A phenylalanine near the start of a helix is the most distinctive residue of this site, an aromatic ring on a largely helical surface that mixes leucines with glutamates and lysines. The target is a type II toxin-antitoxin system RelE/ParE family toxin from the DPANN group, possibly a single domain of it, and the binder is an antibody Fv. All structures and outcomes described here are computational predictions, and none has been measured.

Target sequence: MSYQLKWSNLALESLEKLPFEIAERILKKLDQVKENPKHFIEGLVGLDFKKVRVGDYRVLVDLLENEKIIAIRDLGHRKNIYKKYKTD

Starting design: VH: QVQLKESGPGLVAPSQSLSITCTVSGFSLTKAYIHWVRQPPGKGLEWLGVINKQGGTRYNSALMSRLSINRDNSKSQVFLKLNSLQTDDTAIYYCARSLSIVQRYFDYWGQGTLVTVSA VL: DIQMTQSPASLSASVGETVTITCRASENIFNDLAWYQHKQGKSPQLLVYNADELAEGVPSRFSGSGSGTQFSLKINSLQPEDFGSYYCQHGITAPFTFGGGTKLEIK

Backbone model:
Amino acid sequence: MSYQLKWSNLALESLEKLPFEIAERILKKLDQVKENPKHFIEGLVGLDFKKVRVGDYRVLVDLLENEKIIAIRDLGHRKNIYKKYKTD
Amino acid sequence: QVQLKESGPGLVAPSQSLSITCTVSGFSLTKAYIHWVRQPPGKGLEWLGVINKQGGTRYNSALMSRLSINRDNSKSQVFLKLNSLQTDDTAIYYCARSLSIVQRYFDYWGQGTLVTVSA
Amino acid sequence: DIQMTQSPASLSASVGETVTITCRASENIFNDLAWYQHKQGKSPQLLVYNADELAEGVPSRFSGSGSGTQFSLKINSLQPEDFGSYYCQHGITAPFTFGGGTKLEIK
């Protein structure tokens, strides 16, 4: 049974601002993740959500195993994405 | 109140270029995707290409060497250009809207404009 | 490119009958499928999106179902205004291709 993606408004806005080619690579990767989430979804030190890597980009997710949902919180370039989630 | 309307030349000679204008109202081009779709006589619908909220474009590979899509946000217009016309480019041309990068279905369409390519 | 195979190509039915049109994708498109009605001389009209969600203003006699590669549009209790052509379309990745269409003729 395949997972469903649930997109936050923030994640959709971030995706739509990317160049077409990068956005399509992210969407293609998420199709693979739906079929095998534990292979692609990685934990983050100090944070309670997880990530998926797509080249220089990171997709921040919650894996809801009981519901079979991958909730997409946000995404962005690896150099920038964690700034709003880090504490001092 | 969402509306799209195509305006085109009607009749065009082979080897010439086709230019069609899609004028929109009730929404901003920076908040939507505009797609072009055509239907040759007696045939089905063929997706041609899209311009995204940022002005980036994607084209059907079968036509990409001859096709360009541009826009003017201040005039609420999207333009289709198809070069090197052949008679099999005869079709009704539609513009259509989709609202997000992950929801690529067309919720509003223009009425279409017939373009005939004939000597 | 993803190929959309639609059947039947044409169909005749009487007012009041129930009909089903099918659409098959050449690869997994999950639920990313839309159905359109296209009457001669008019623009296409969205009926169903996300495989089973009815567009605003579309009568409840229309319904979509399916996922993955197999999809159906069902029309209960056909009305005279339902004649025309029907198309499926996937929204996974460009090109966003359409099925070949089904022409529905009402007796």

Residues are numbered sequentially along each chain, without an antibody numbering scheme. In the starting design, heavy Y33, N52 and R58 lie against that phenylalanine, target F20. Heavy K53 and R58 form salt bridges with target E16 and E24, respectively. From CDR-H3, heavy I101 contacts target L15 and E16, and heavy V102 contacts target W7 and L12. Light F30 rests on target D31 and K34.

The first variant, heavy L99Y in CDR-H3, is expected to be a weaker binder than the starting design. The leucine only grazes target E16, and the tyrosine makes no lasting contact with the target. So small a change in contacts explains little, though the ring may fit poorly within the loop.

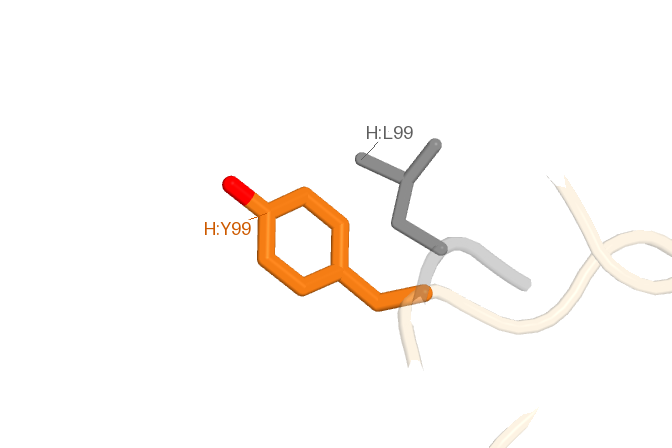
Heavy L99Y, with the old side chain in gray and the new one in orange; target residues, blue in the close-ups, are too distant to be drawn here. These views use one predicted model apiece and draw its polar contacts as dashes; the description keeps to bonds found in a majority of the models.

With heavy G56E in CDR-H2, the design is expected to be a stronger binder. Glycine hardly reaches target F20, whereas glutamate lies against target P19 and F20 and hydrogen bonds to the F20 backbone. Heavy R58 also gains close contact with target E24, and heavy I101 with target L27. A flexible polar side chain seems to fill unused space at the start of the helix. This variant becomes the best design so far.

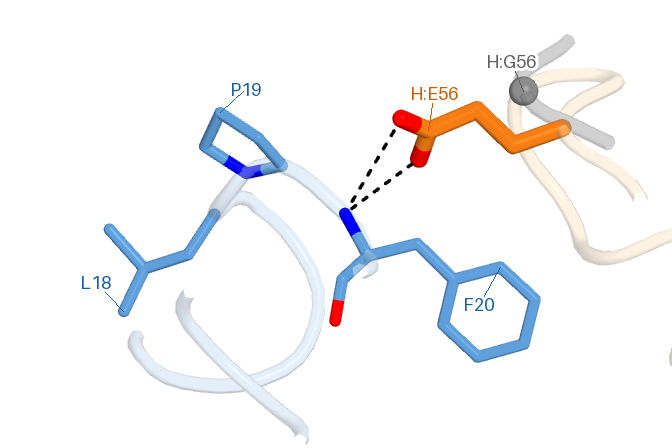
Heavy G56E beside target L18, P19 and F20.

Light F30Y in CDR-L1 gives what is expected to be a weaker binder. The phenylalanine touches target S2, D31, K34 and E35, while the tyrosine touches target D31, Q32 and E35. Light N31 gains a hydrogen bond to target K34, but light N28 loses one to target E35, and heavy R58 sits less closely on target E24. Light D32 also comes near target D31, so repulsion between the two aspartates may matter more than the added hydroxyl itself.

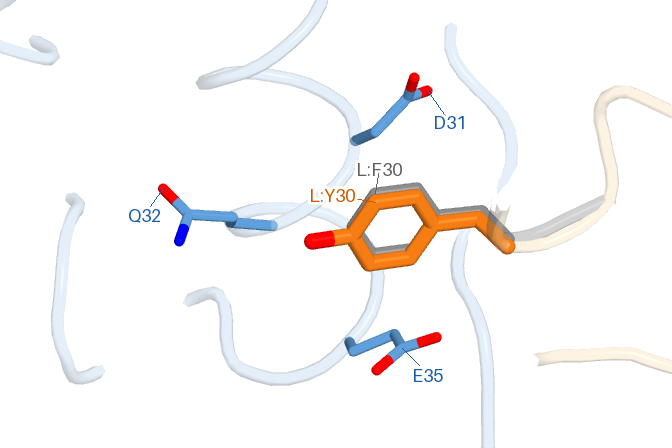
Light F30Y with target D31, Q32 and E35, the old binder superimposed on the new pose.

The heavy N52L variant, in CDR-H2, is expected to be a weaker binder. Leucine contacts target F20 just as asparagine does, but its neighbors give up contacts: heavy V50 with target F20, heavy E56 with target P19 and heavy R58 with target E24. A hydrophobic residue looks a natural partner for a phenyl ring, yet this bulkier one probably disturbs the loop around it.

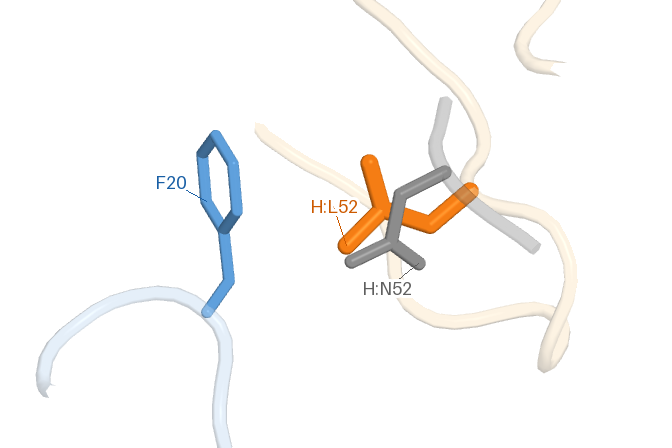
Heavy N52L next to target F20.

Heavy E56Y is expected to make the design a weaker binder. The glutamate's backbone hydrogen bond and its contact with target P19 disappear, and the tyrosine only brushes target F20. Light T93 gains a hydrogen bond to target E24, but heavy V50, R58 and I101 lose close contact with target F20, E24 and L27, respectively. A rigid ring apparently cannot settle where the flexible side chain does.

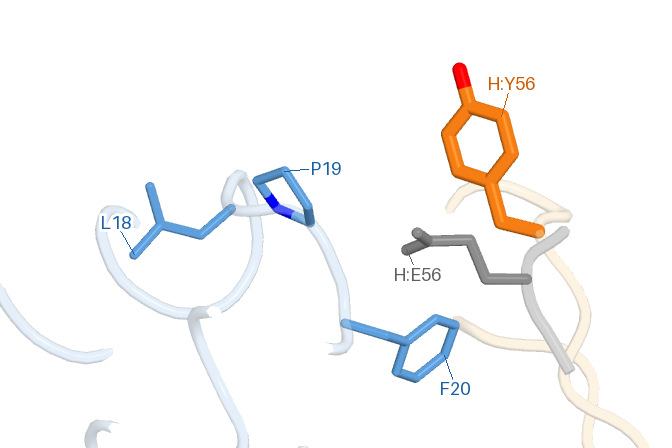
Heavy E56Y with target L18, P19 and F20.

A variant combining heavy T57I and R58A in CDR-H2 is expected to be a much weaker binder. Threonine has only a marginal contact with target F20, and isoleucine has none that persists. Alanine still touches F20 but lacks the arginine's salt bridge and packing with target E24, and heavy N52 comes away from F20. The wall around the target's ring may be eroded, although the effect cannot be assigned to either mutation alone.

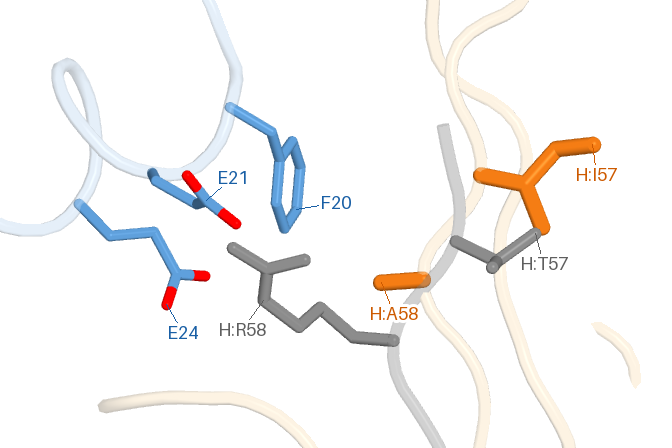
Heavy T57I and R58A near target F20, E21 and E24.

Light D32H in CDR-L1 is expected to yield a stronger binder. The aspartate has no stable target contact, while histidine sits against target D31 and hydrogen bonds to it. Replacing an acid with a hydrogen-bond donor near a carboxylate is a plausible reason for the gain. Heavy Y33 adds a hydrogen bond to target E16, light T93 meets target E24, and light F30 trades target K34 for Q32. Light N28 loses its bond to target E35, and heavy R58 keeps its salt bridge to E24 with less packing. The best design so far now carries heavy G56E and light D32H.

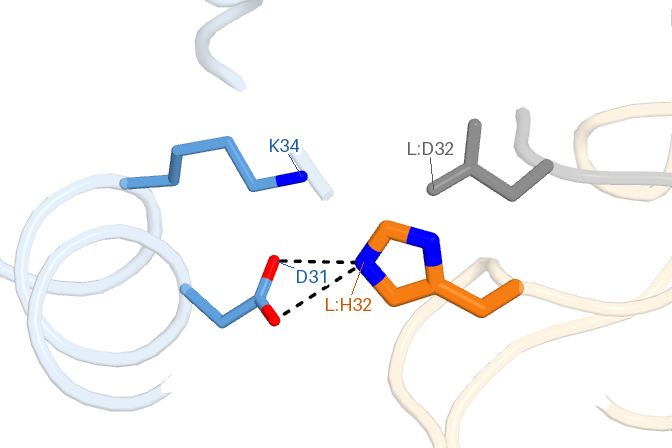
Light D32H with target D31 and K34.

The heavy R58N variant is expected to bind about as well as the best design so far, and is not kept. Asparagine stays on target F20 but forms no salt bridge to target E24. Heavy Y33 also loses its contacts with target E16, and heavy E56 its backbone hydrogen bond. The salt bridge thus looks dispensable here, which cautions against blaming it alone for the result of heavy T57I with R58A.

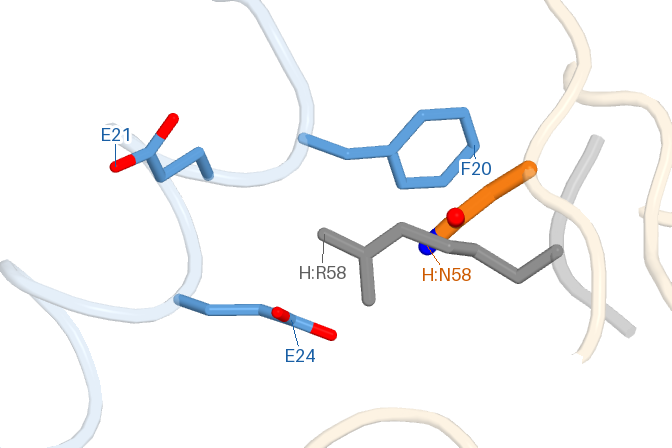
Heavy R58N with target F20, E21 and E24.

Pairing heavy I101R in CDR-H3 with light T93V in CDR-L3 leaves predicted binding essentially unchanged. The isoleucine contacts target L15, E16, F20 and L27. Arginine keeps L15 and E16, exchanges the other two for target A23, forms a salt bridge with E16 and hydrogen bonds to the backbone of target E16, L18 and P19. Heavy K53 loses its own salt bridge to E16, and light V93 touches target E24 as the threonine does. The polar gains may simply offset the losses, and neither mutation is retained.

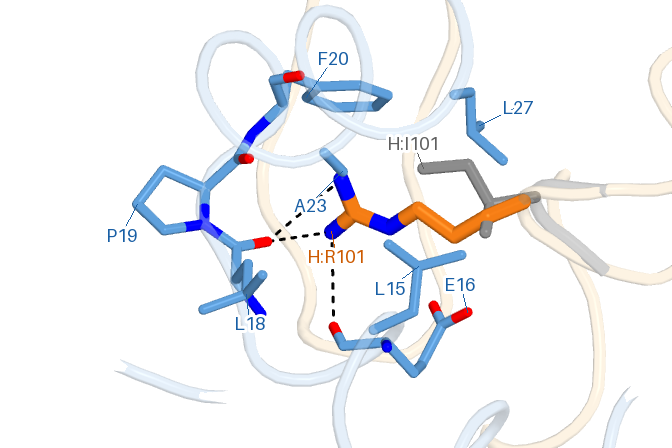
Heavy I101R among target L15, E16, L18, P19, F20, A23 and L27.

With light H32F, the design is expected to be a much weaker binder. Phenylalanine still lies against target D31 but cannot hydrogen bond to it, and heavy Y33 loses its contacts with target E16. Since that second loss also accompanies heavy R58N at no predicted cost, the likelier cause is a nonpolar ring covering a carboxylate without giving it a partner.

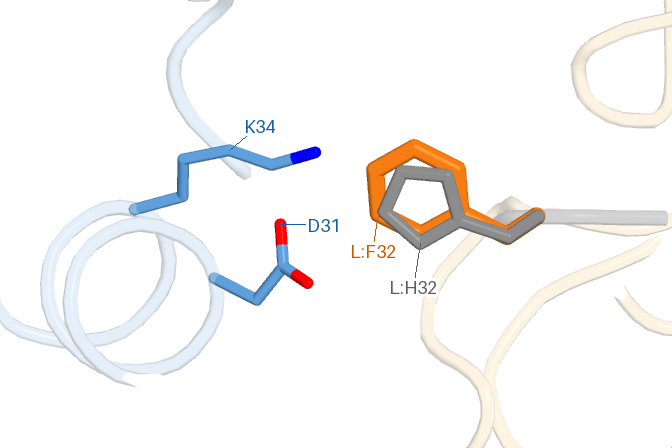
Light H32F with target D31 and K34.

Heavy E56Q is expected to give a binder of similar strength, so the glutamate stays. Glutamine keeps the contact with target F20 but not the backbone hydrogen bond. Heavy Q54 gains target K17, while heavy Y33 loses its hydrogen bond to target E16 and heavy I101 leaves F20. Read alongside glycine and tyrosine, this suggests that the position needs a flexible side chain on F20 more than a charge or that particular bond.

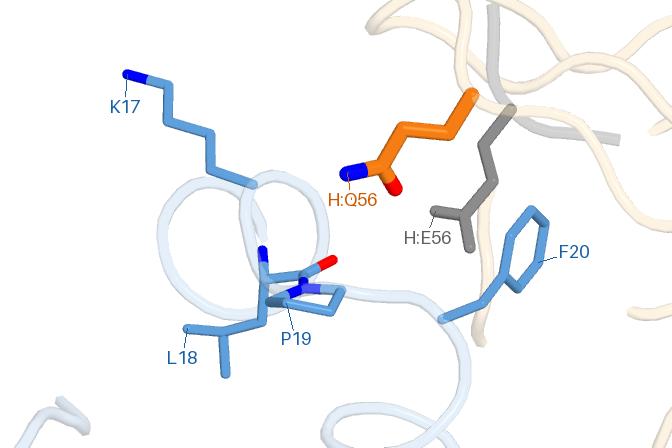
Heavy E56Q beside target K17, L18, P19 and F20.

For light T93Y, the expected binding is about the same, and the mutation is set aside. Tyrosine contacts target E24 as threonine does, so the larger side chain finds no new partner. The hydrogen bonds of heavy Y33 and E56 drop out, as does the contact of heavy I101 with target F20, apparently to little effect.

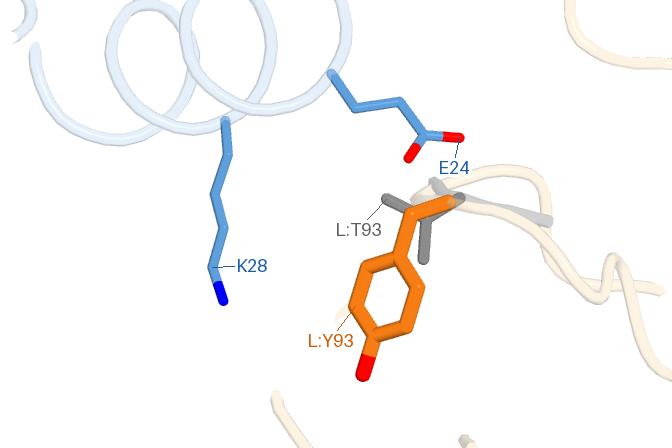
Light T93Y with target E24 and K28.

The variant with heavy Y105W in CDR-H3 and light I92Y in CDR-L3 is expected to be a stronger binder. Neither residue at heavy 105 holds a contact with the target. At light 92, an isoleucine that just skims target D31 gives way to a tyrosine lying on target K28, and aromatic rings pair well with the long side chain of lysine. That is the visible gain, but the tryptophan could contribute from within the antibody, so the credit cannot be divided. Both mutations join the best design so far.

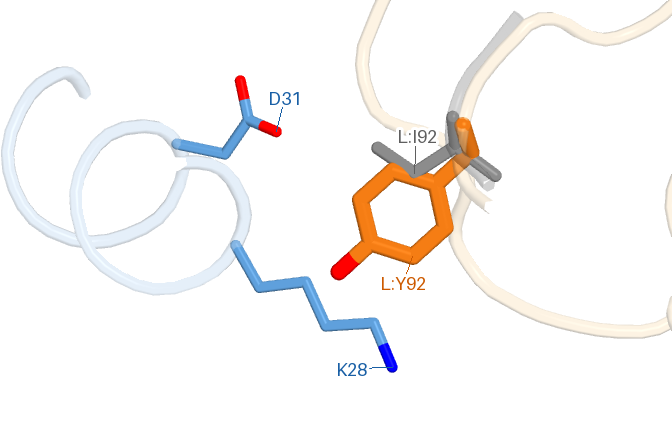
Light I92Y with target K28 and D31.

Light I29V and F30Y together, both in CDR-L1, are expected to leave the binder about as strong as before. Light 29 stays clear of the target with either side chain. The tyrosine at light 30 keeps target D31 and E35 but loses Q32, while light Y92 picks up D31. This looks like an even exchange, and the pair is not carried forward.

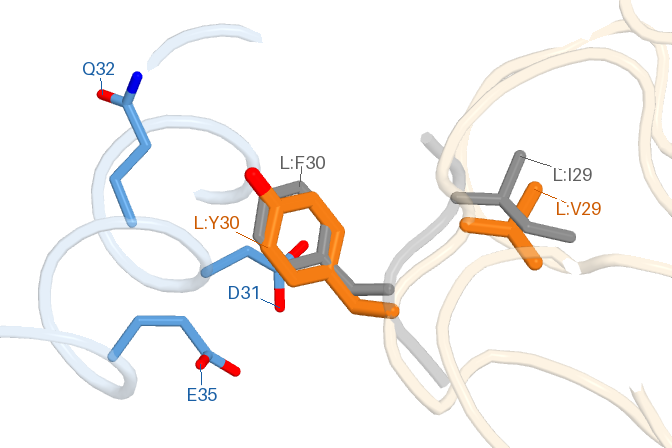
Light I29V and F30Y near target D31, Q32 and E35.

Heavy K53S in CDR-H2 is predicted to make little difference to binding. The lysine's salt bridge and packing with target E16 become a hydrogen bond from serine, and heavy Q54 gains contact with target K17 and a hydrogen bond to the backbone of target L18. These polar contacts may make up for the lost charge pair. The lysine remains in the best design so far.

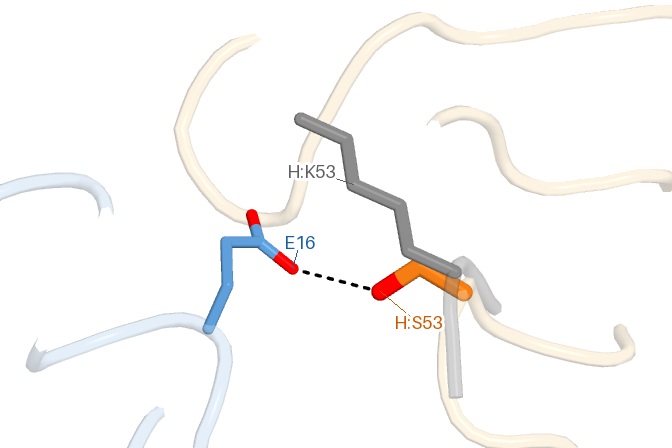
Heavy K53S next to target E16.

Light F30Y alone, made on the current best design, is expected to be neither a stronger nor a weaker binder, and is not adopted. The ring again keeps target D31 and E35 and gives up Q32. The same mutation is unfavorable in the earlier design with aspartate at light 32, which fits the idea that its effect depends on that neighbor, although other positions have changed too.

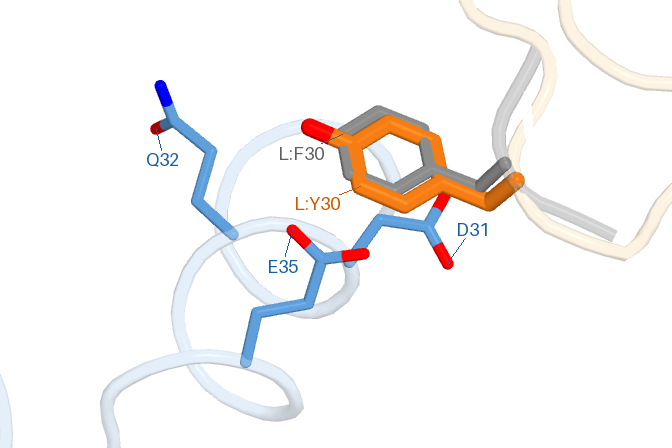
Light F30Y with target D31, Q32 and E35.

The light N31F variant, in CDR-L1, is expected to bind much as the best design so far does. Asparagine and phenylalanine both make only glancing contact with target K34, so the position is probably too peripheral for a ring to help. The asparagine is retained.

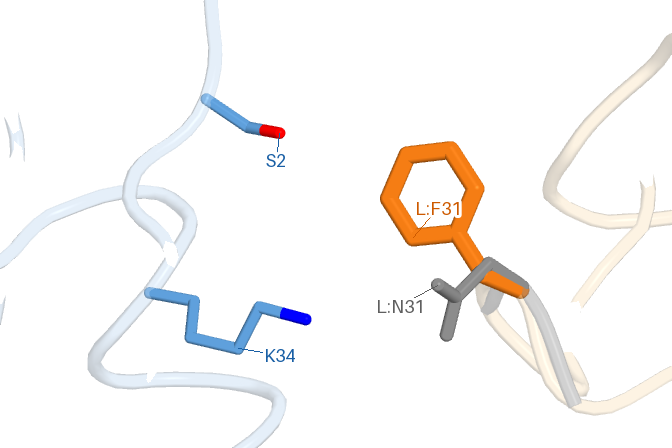
Light N31F near target S2 and K34.

With heavy V50I in CDR-H2, expected binding is again about level. Both side chains lie against target F20, and the extra carbon seems to be accommodated without adding a partner. The valine stays.

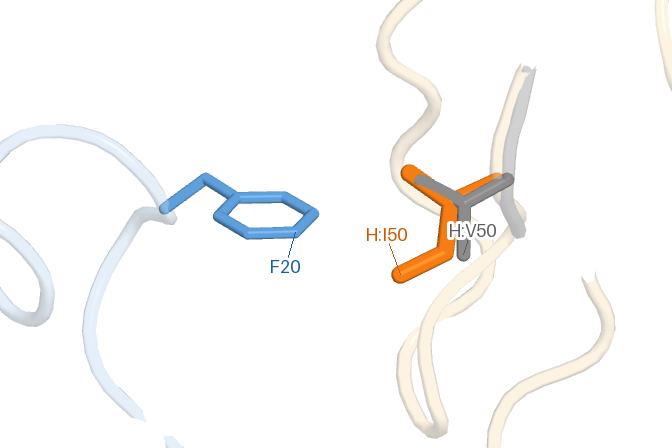
Heavy V50I against target F20.

The best design overall carries heavy G56E and Y105W with light D32H and I92Y. It is expected to be a much stronger binder than the starting design, and its interface is predicted with confidence.

Final design: VH: QVQLKESGPGLVAPSQSLSITCTVSGFSLTKAYIHWVRQPPGKGLEWLGVINKQGETRYNSALMSRLSINRDNSKSQVFLKLNSLQTDDTAIYYCARSLSIVQRWFDYWGQGTLVTVSA VL: DIQMTQSPASLSASVGETVTITCRASENIFNHLAWYQHKQGKSPQLLVYNADELAEGVPSRFSGSGSGTQFSLKINSLQPEDFGSYYCQHGYTAPFTFGGGTKLEIK

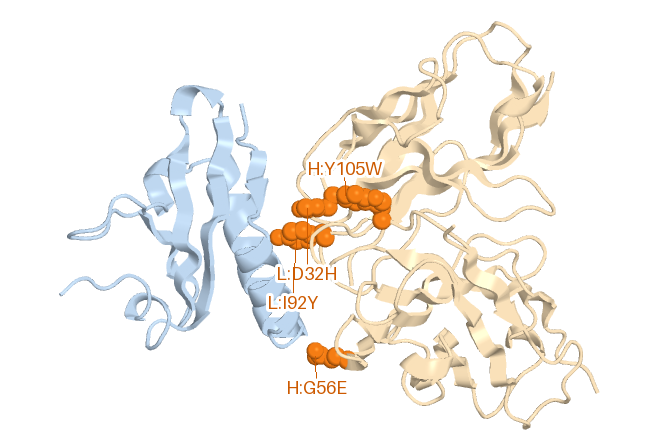
The whole final complex, with the target in pale blue, the binder in pale orange and the side chains that differ from the start as orange spheres.

The predictions favor a close-fitting enclosure for target F20, built from heavy V50, N52, E56, R58 and I101. Heavy 50 accepts valine or isoleucine, heavy 52 prefers asparagine to leucine, and heavy 56 does best with glutamate or glutamine. Beside this enclosure, heavy I101 and V102 cover the hydrophobic patch of target W7, L12, L15 and L27. Target E16 and E24 have polar partners in heavy Y33, K53 and R58 and the backbone of light A94, but the salt bridges from heavy 53 and 58 can each give way to a smaller polar residue with little predicted change.

On the light chain, the predictions favor histidine at position 32 as a hydrogen-bond partner for target D31, over either an acid or a nonpolar ring. They also support light Y92 on target K28, tested only together with heavy W105, and give no reason to replace light F30 over target D31, Q32 and E35. Larger rings at light 31 and 93 bring no predicted gain. The changes they advise against are tyrosine at heavy 56 or 99, leucine at heavy 52, heavy T57I combined with R58A, and especially a phenylalanine at light 32 that covers target D31 without bonding to it.